Engineer: The target is small ribosomal subunit protein bS16c from Mesostigma viride, perhaps a single domain of it.
Target sequence: MVKLRLKRYGRKKRPFYRVIAIDSRCRRDGKALKELGFYDPIAGKTQLDVPNIIFYLKAGAQTSETVGNLLQKAKVFNQLSLLN
Starting binder: GNVIIEDKDMYSKPELEANKELKKLMLNSDGLSDDEFMKKAAKIVAKHVKKNGMSPKEMVAGIPPAALAPVVKEGEDADAVMKQLLKEVEALQ

Here is the predicted structure of the unmutated complex.
């Protein structure tokens, strides 16, 4: 089962996050199936690959709560019905 | 197509103010244990919840997980830490 997760990267004082699609059966070292986004808190910017995110959501991917909140704030769920 | 969205276009003013204060905590977190950091972060969020009349859940949903980077290990999902933040903020209400 594919899950969309928000994984922390970077250094202690220079963090960033990526939105990734992963197979939920993979252990912590499992490679992401796709990188779907990026959050840079220092720059205050969120980057999302909306078409691919919607593809995974329509294929039944579950989101973590943090990814769900992010997609809601970026209004990606509003676009889901419009990008069929 | 990638979409780039700035924080000012995603978050409300109360959320931006809380996140600004949390970023300051993150940058000044040297020497704090995970528990000390979480307690300080929860107090900041609870203050903004009370000031703005928001629910704790609404405010925490507007906090990017990067604000809690000192307690999230590299390569790990922030979900557990965000759930703990919400629990602690609710306890302060």
């Amino acid at each position: 089962m594919v899950k969309l997760r928000l994984k922390r990267y970077g250094r202690k004082k220079r963090p960033f996050y990526r939105v990734i699609a992963i197979d939920s059966r993979c252990r912590r070292d499992g490679k992401a199936l796709k990188e779907l986004g990026f959050y840079d808190p220092i720059a205050g910017k969120t980057q999302l690959d909306v078409p691919n995110i919607i593809f995974y959501l329509k294929a039944g991917a579950q989101t973590s709560e943090t990814v769900g909140n992010l997609l809601q704030k970026a209004k990606v769920f509003n676009q889901l019905s419009l990008l069929n | 197509g990638n979409v780039i969205i700035e924080d000012k276009d995603m978050y409300s003013k109360p959320e931006l103010e809380a996140n600004k204060e949390l970023k300051k905590l993150m940058l000044n977190s040297d020497g704090l244990s995970d528990d000390e950091f979480m307690k300080k972060a929860a107090k900041i969020v609870a203050k903004h919840v009370k000031k703005n009349g928001m629910s704790p859940k609404e405010m925490v949903a507007g906090i990017p997980p990067a604000a809690l980077a000192p307690v999230v290990k590299e390569g790990e999902d922030a979900d557990a830490v965000m759930k703990q933040l919400l629990k602690e903020v609710e306890a302060l209400q």
Every structure and binding effect discussed here is a computed estimate, and only experiments could confirm it. The first variant is V3Y/A61H, with position 3 in the binder's first strand and position 61 in its third helix. What happens?

Analyst: The modelled interface improves, so V3Y/A61H becomes the current lead. The binder's V3 pairs backbone to backbone with the target's L48 and touches its V50. Y3 keeps both, adds packing on L48, and its side chain hydrogen-bonds to the backbone of the target's A74. H61 now packs on the target's N69, which A61 hardly reached. Tyrosine's larger, partly polar side chain probably helps, but the two substitutions came together, so neither earns the credit alone.

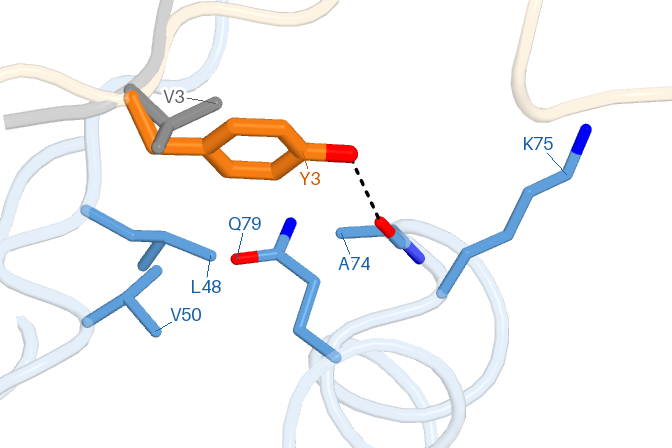
Close-up of V3Y, with the old side chain in gray, the new one in orange and the target's L48, V50, A74, K75 and Q79 in blue. The close-ups each come from a single predicted structure, whose polar contacts are dashed; the text follows the consensus of the predictions, so the two can differ.

Engineer: Next is A78P, at the start of the binder's last helix. Does proline suit that spot?

Analyst: It does in the model: the interface improves again, and A78P is carried forward. A78 makes only slight contact with the target's L6 and T66, whereas P78 packs on both and on Y17. The likely reason is that proline offers more nonpolar surface than alanine. There is a cost next door, where the binder's D77 loses its salt bridge with the target's R5, though it still rests against that residue.

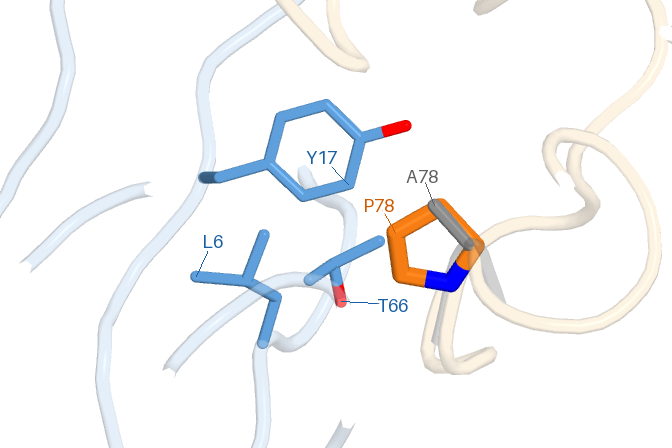
Close-up of A78P, with the target's L6, Y17 and T66.

Engineer: Now M10T/A66W, two loop positions far apart in the binder's sequence. How does this variant compare?

Analyst: Here the modelled interface deteriorates, and the current lead stays. M10 packs on the target's T46, K73 and A74, but T10 keeps only K73. W66 holds A66's contacts with Y17, Y39 and P41 and adds a hydrogen bond to Y39. Elsewhere, the binder's Y3 loses its packing on L48 and its hydrogen bond to A74. Tryptophan is much bulkier than alanine, so crowding is one possible reason, but the pair leaves the blame unassigned.

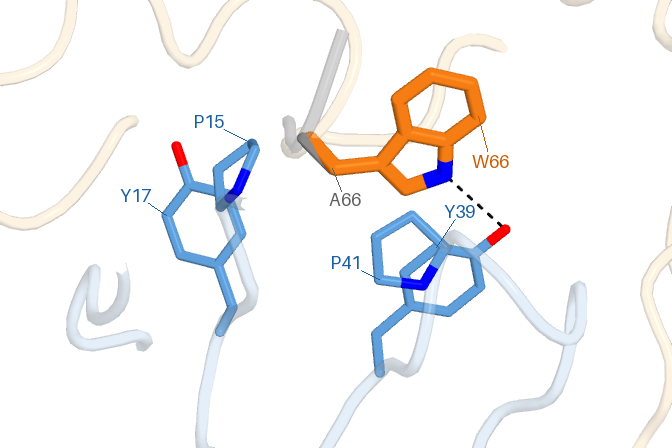
Close-up of A66W, with the target's P15, Y17, Y39 and P41.

Engineer: What about N2D, in the loop just before the first strand?

Analyst: Nothing much changes in the prediction, and N2 stays in the lead. Both side chains hydrogen-bond to the target's Q47, and D2 also packs on it. The two are similar in size and both polar, which probably explains the tie.

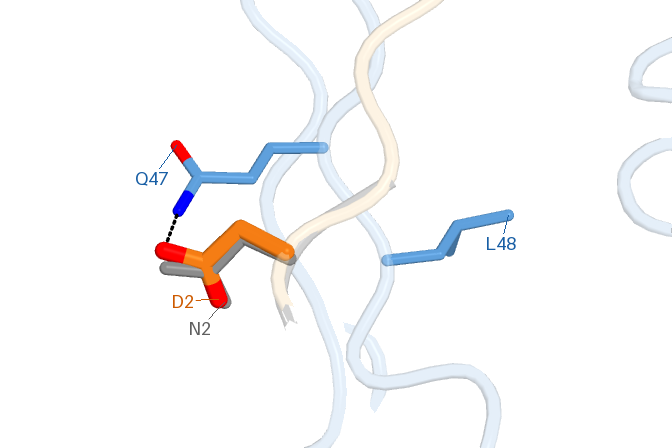
Close-up of N2D, with the target's Q47 and L48.

Engineer: And D9E, in the loop after the first strand?

Analyst: This one is also level with the current lead, which is kept. D9's backbone hydrogen-bonds to the target's K75, while E9 makes only marginal contact there. Since the charge is unchanged and the modelled interface holds steady, that one bond appears dispensable.

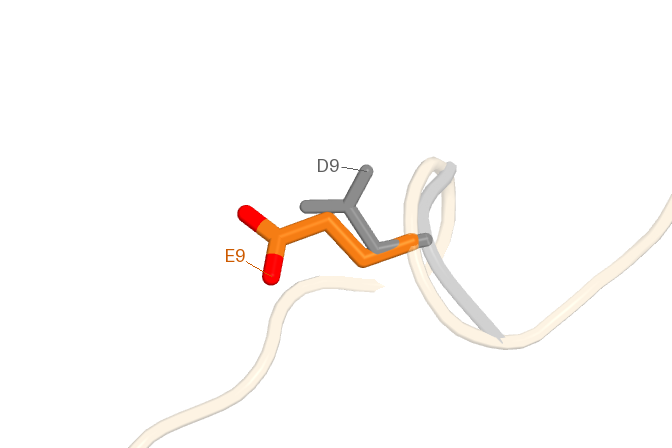
Close-up of D9E, where no target residue is close enough to be drawn.

Engineer: Y3R/P78Y changes two positions already altered once. Does either site accept a different side chain?

Analyst: Not as a pair: the modelled interface deteriorates, and Y3 and P78 remain. R3 keeps the strand pairing with L48 and the hydrogen bond to A74's backbone, and gains one to the target's Q79, but it gives up packing on L48. Y78 retains T66 and loses L6 and Y17. Swapping an aromatic ring for a charged chain beside nonpolar L48 may hurt, though the share due to each substitution is unknown.

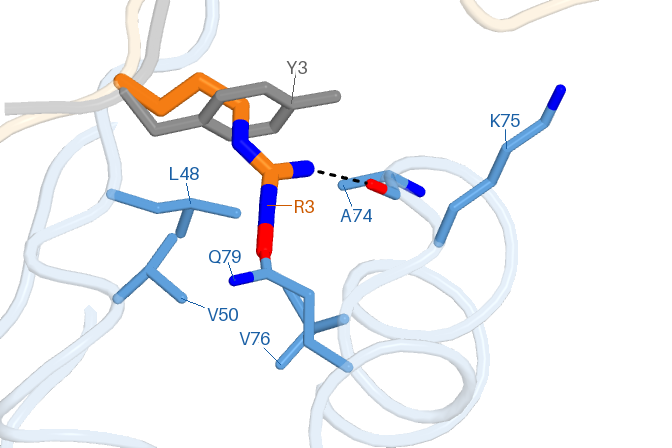
Close-up of Y3R, with the target's L48, V50, A74, K75, V76 and Q79.

Engineer: The next variant is M10A/K23M, one substitution in the loop after strand 1 and one in the first helix. What does the model say?

Analyst: The modelled interface improves, and both substitutions enter the current lead. A10 touches only K73, having given up M10's packing on T46 and A74. M23, like K23, lies only lightly against the target's P41 and I42. Neighbors shift too: the binder's D7 now packs on Y39 and M26 on K13. An uncharged side chain may suit P41 and I42 better than lysine, but the direct contacts don't explain the gain, and the pair can't be separated here.

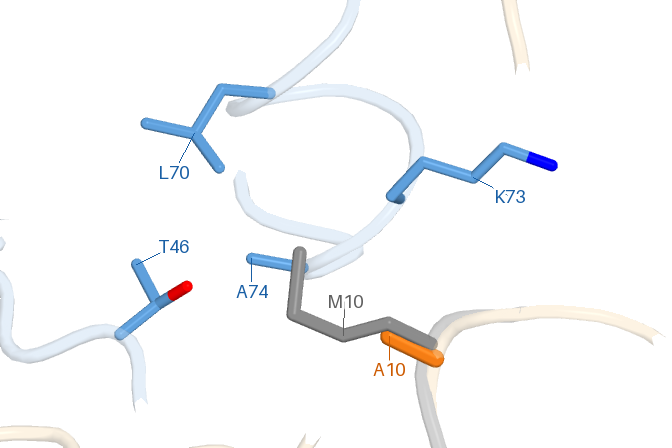
Close-up of M10A, with the target's T46, L70, K73 and A74.

Engineer: D77H replaces an acid in the loop leading into the last helix. Better or worse?

Analyst: Better, according to the prediction, so H77 joins the current lead. D77 packs on the target's R5; H77 does the same and adds a side-chain hydrogen bond to the backbone of L6. That extra bond is a plausible reason for the gain. Nearby, M23 now packs on P41, while P65 loses its backbone hydrogen bond to Y17.

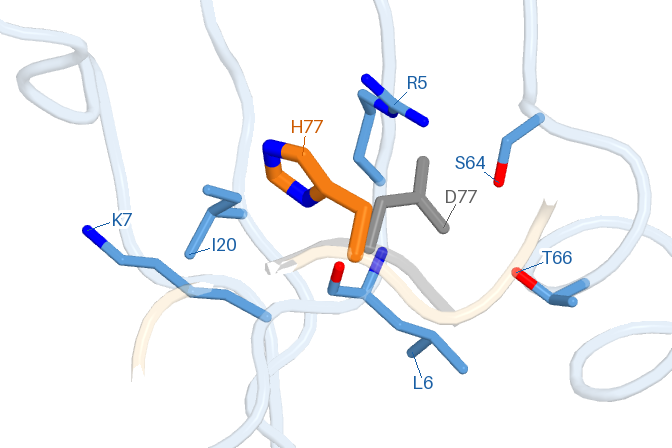
Close-up of D77H, with the target's R5, L6, K7, I20, S64 and T66.

Engineer: Then N2M/L27K, pairing the loop before strand 1 with the first helix. How does it fare?

Analyst: The modelled interface deteriorates, and the current lead is unchanged. M2 packs on the target's Q47, L48 and D49, where N2 has only light contact. K27 keeps L27's backbone hydrogen bond to K13 but loses the packing on it. Meanwhile Y3 loses its packing on L48 and A74 and its hydrogen bond to A74. Added contact at position 2 thus comes with losses at position 3, but this pair can't show which substitution matters.

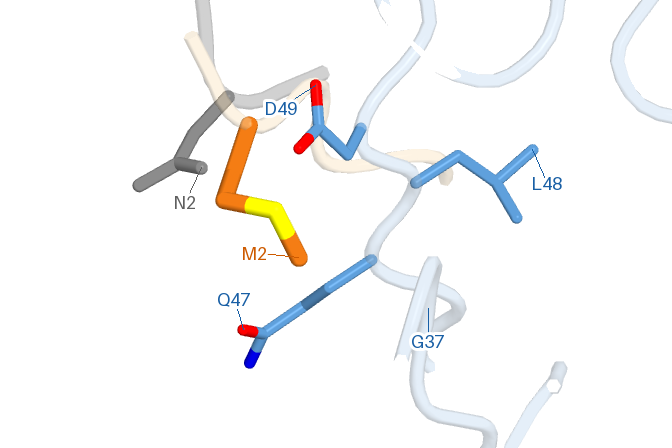
Close-up of N2M, with the target's G37, Q47, L48 and D49.

Engineer: K73P/H77E puts two substitutions in the loop before the last helix. What is the result?

Analyst: The modelled interface deteriorates sharply, and K73 and H77 stay. E77 forms a salt bridge with the target's R5 but gives up H77's hydrogen bond to L6's backbone. Position 73 only grazes R8 with either residue. Y3 again loses its contacts with L48 and A74. Proline's rigidity may disturb the loop, but the contacts don't account for so large a drop, and the two substitutions remain entangled.

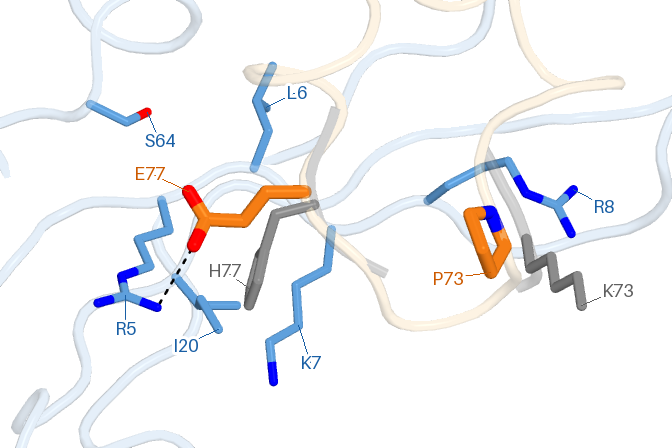
Close-up of H77E and K73P, with the target's R5, L6, K7, R8, I20 and S64.

Engineer: A10M restores the starting residue at position 10. Is anything recovered?

Analyst: Contacts are, but the modelled interface stays about where it was, so A10 is kept. M10 packs on T46, K73 and A74 again, against A10's K73 alone, while P65 loses its packing on L6. The larger side chain's extra contact seems to bring no net benefit. This also hints that M10A was not the main source of the earlier gain with K23M.

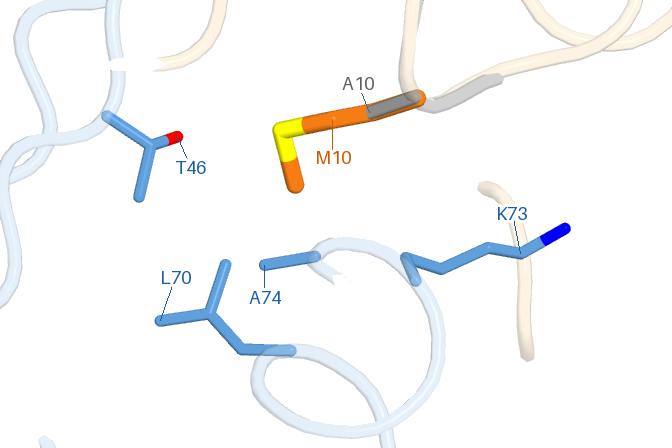
Close-up of A10M, with the target's T46, L70, K73 and A74.

Engineer: P64W/E76L is next, with both substitutions in loops. What does the prediction show?

Analyst: A large deterioration, which leaves the current lead in place. W64 packs on the target's Y39 just as P64 does, and L76 keeps E76's backbone pairing with R8. The recorded losses are at Y3, which gives up L48 and A74. Losing a negative charge near positively charged R8 could contribute, but the contacts don't settle it, nor does the pair.

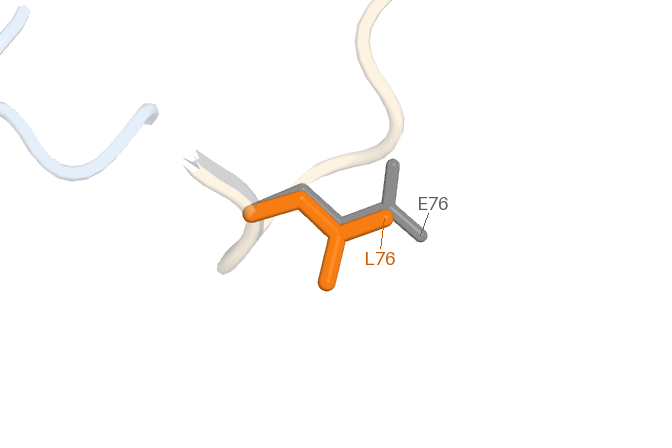
Close-up of E76L, where no target residue is close enough to be drawn.

Engineer: Here is N2M by itself. Does it behave differently alone?

Analyst: No, the modelled interface still deteriorates, and N2 stays. M2 packs on Q47, L48 and D49, yet Y3 loses its packing on L48 and A74 and its hydrogen bond to A74. A nonpolar side chain is probably a poor match for polar Q47 and charged D49. This test shows that N2M is unfavorable without any partner.

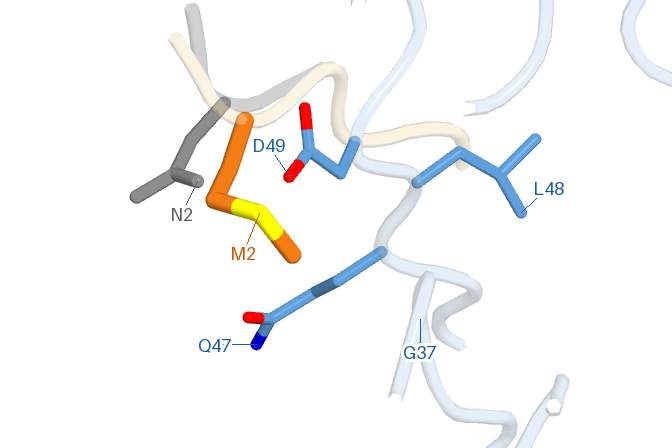
Close-up of N2M as a single substitution, with the target's G37, Q47, L48 and D49.

Engineer: N2M/Y11F adds a change in the loop after strand 1. What does that do?

Analyst: The modelled interface deteriorates by a wide margin, more than with N2M alone, and the current lead holds. M2 gains the same contacts and Y3 suffers the same losses. F11 still packs on the target's K73, as Y11 does. Phenylalanine lacks tyrosine's hydroxyl, which may matter, but Y11F has not been tested alone and its contacts show no clear fault.

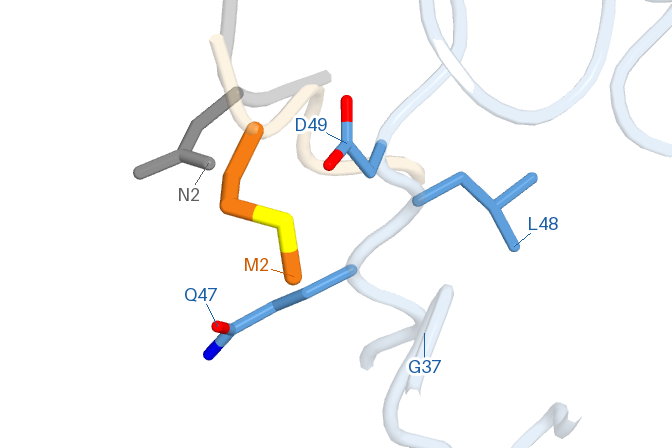
Close-up of N2M from the variant with Y11F, with the target's G37, Q47, L48 and D49.

Engineer: What of E6R/A66I, in the first strand and the loop near position 66?

Analyst: The prediction falls far below the current lead, which stays. The model can't place this variant on the target with confidence, so there are no new contacts to interpret. In the lead, E6 lies lightly against G44 and K45, and A66 packs on Y17, Y39 and P41. R6 brings positive charge close to K45, a likely source of repulsion, but the bulkier I66 could be at fault instead.

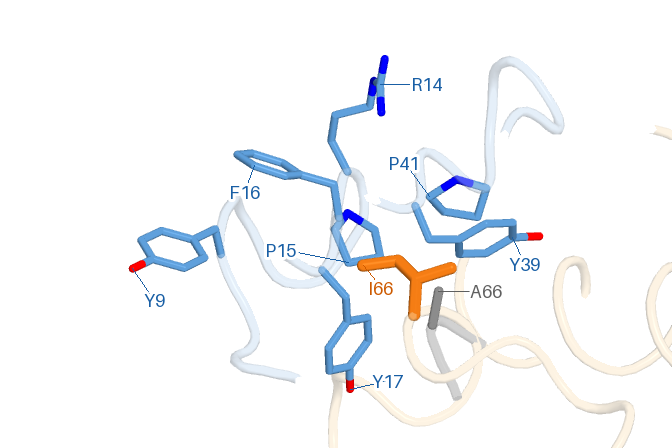
Close-up of A66I, with the variant laid onto the earlier design's pose beside the target's Y9, R14, P15, F16, Y17, Y39 and P41.

Engineer: Y3F removes only a hydroxyl from the strand's tyrosine. Does that matter?

Analyst: Apparently so, because the modelled interface deteriorates and Y3 is retained. F3 keeps the backbone pairing with L48 and the packing on V50, but loses the packing on L48 and A74 and the hydrogen bond to A74's backbone. Phenylalanine has no hydroxyl to make that bond, a likely part of the reason.

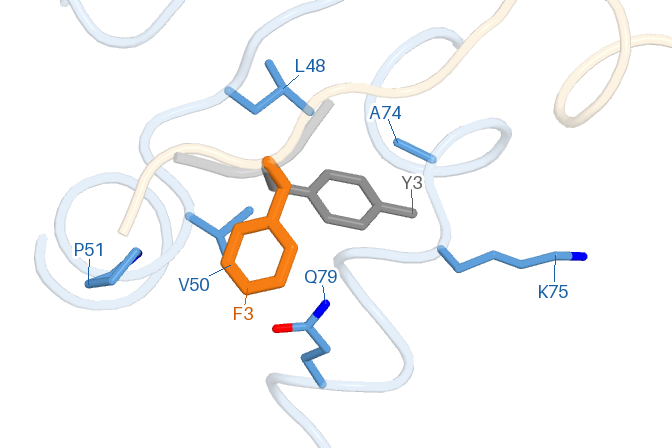
Close-up of Y3F, with the target's L48, V50, P51, A74, K75 and Q79.

Engineer: And L27K alone, in the first helix?

Analyst: It makes no clear difference, and L27 stays in the lead. K27 loses the packing on the target's K13 but keeps the hydrogen bond, which comes from the binder's backbone. That may be why the swap is tolerated, even with two positive charges close together. It also makes N2M the likelier culprit in their earlier pairing.

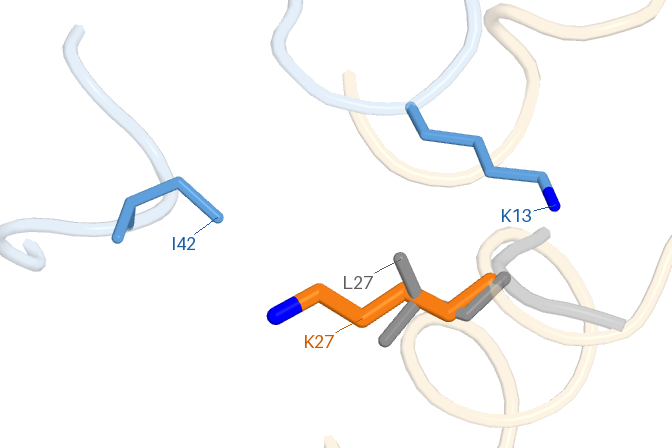
Close-up of L27K, with the target's K13 and I42.

Engineer: N2M/A10M joins two substitutions already seen separately. Do they help each other?

Analyst: They don't; the modelled interface deteriorates, and N2 and A10 remain. M2 packs on Q47, L48 and D49, and M10 on T46, K73 and A74, while the binder's A69 loses its packing on R8 and K12. With A10M neutral alone, N2M is the probable cause, again because a nonpolar side chain sits among polar neighbors.

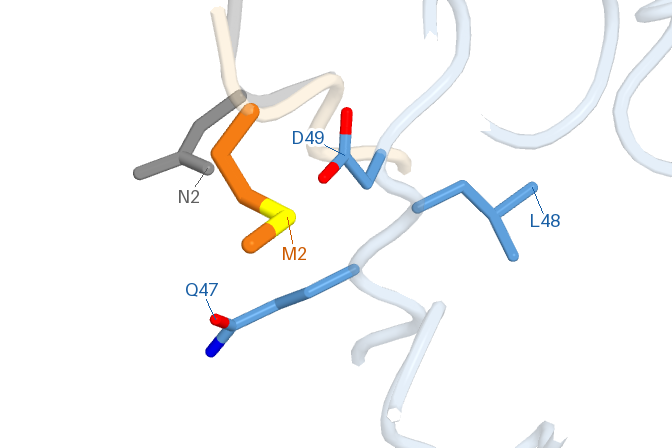
Close-up of N2M from the variant with A10M, with the target's Q47, L48 and D49.

Engineer: Which design is the overall best, then?

Analyst: It is the lead carrying V3Y, A61H, A78P, M10A, K23M and D77H, and its modelled interface is far better than the starting one.
Final design: GNYIIEDKDAYSKPELEANKELMKLMLNSDGLSDDEFMKKAAKIVAKHVKKNGMSPKEMVHGIPPAALAPVVKEGEHPDAVMKQLLKEVEALQ

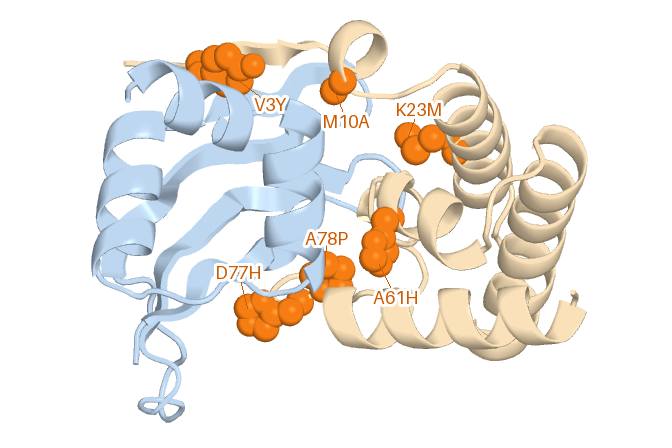
The whole final complex, with the target in pale blue, the binder in pale orange and the side chains that differ from the start as orange spheres.

Engineer: What does this target want from a binder?

Analyst: The predictions favor an edge strand that pairs with the target's T46 and L48, with tyrosine at position 3. Phenylalanine is worse there, and arginine fared badly in a pair. Position 2 should stay small and polar: asparagine and aspartate are equivalent, while methionine lowers the prediction every time, alone or combined.

At the other end, proline at 78 fits against L6, Y17 and T66, and histidine at 77 reaches R5 and L6. Glutamate at 77 and tyrosine at 78 appeared only in losing pairs, so the case against them is weaker. The backbone of positions 69, 72, 75 and 76 holds R8, which favors leaving that loop undisturbed.

Small alanine at 66 sits against Y17, Y39 and P41; both bulkier replacements came in losing pairs, so caution is sensible. The target's surface is rich in lysine and arginine, and the final model has acids at 15, 30 and 79 in salt bridges with K73, K13 and R5. Those acids were never varied, but keeping them is reasonable, as is avoiding new positive charge near K45. Positions 9, 10 and 27 look more forgiving. Above all, more contact is not automatically better: methionine at 2 gains neighbors and still weakens the predicted interface.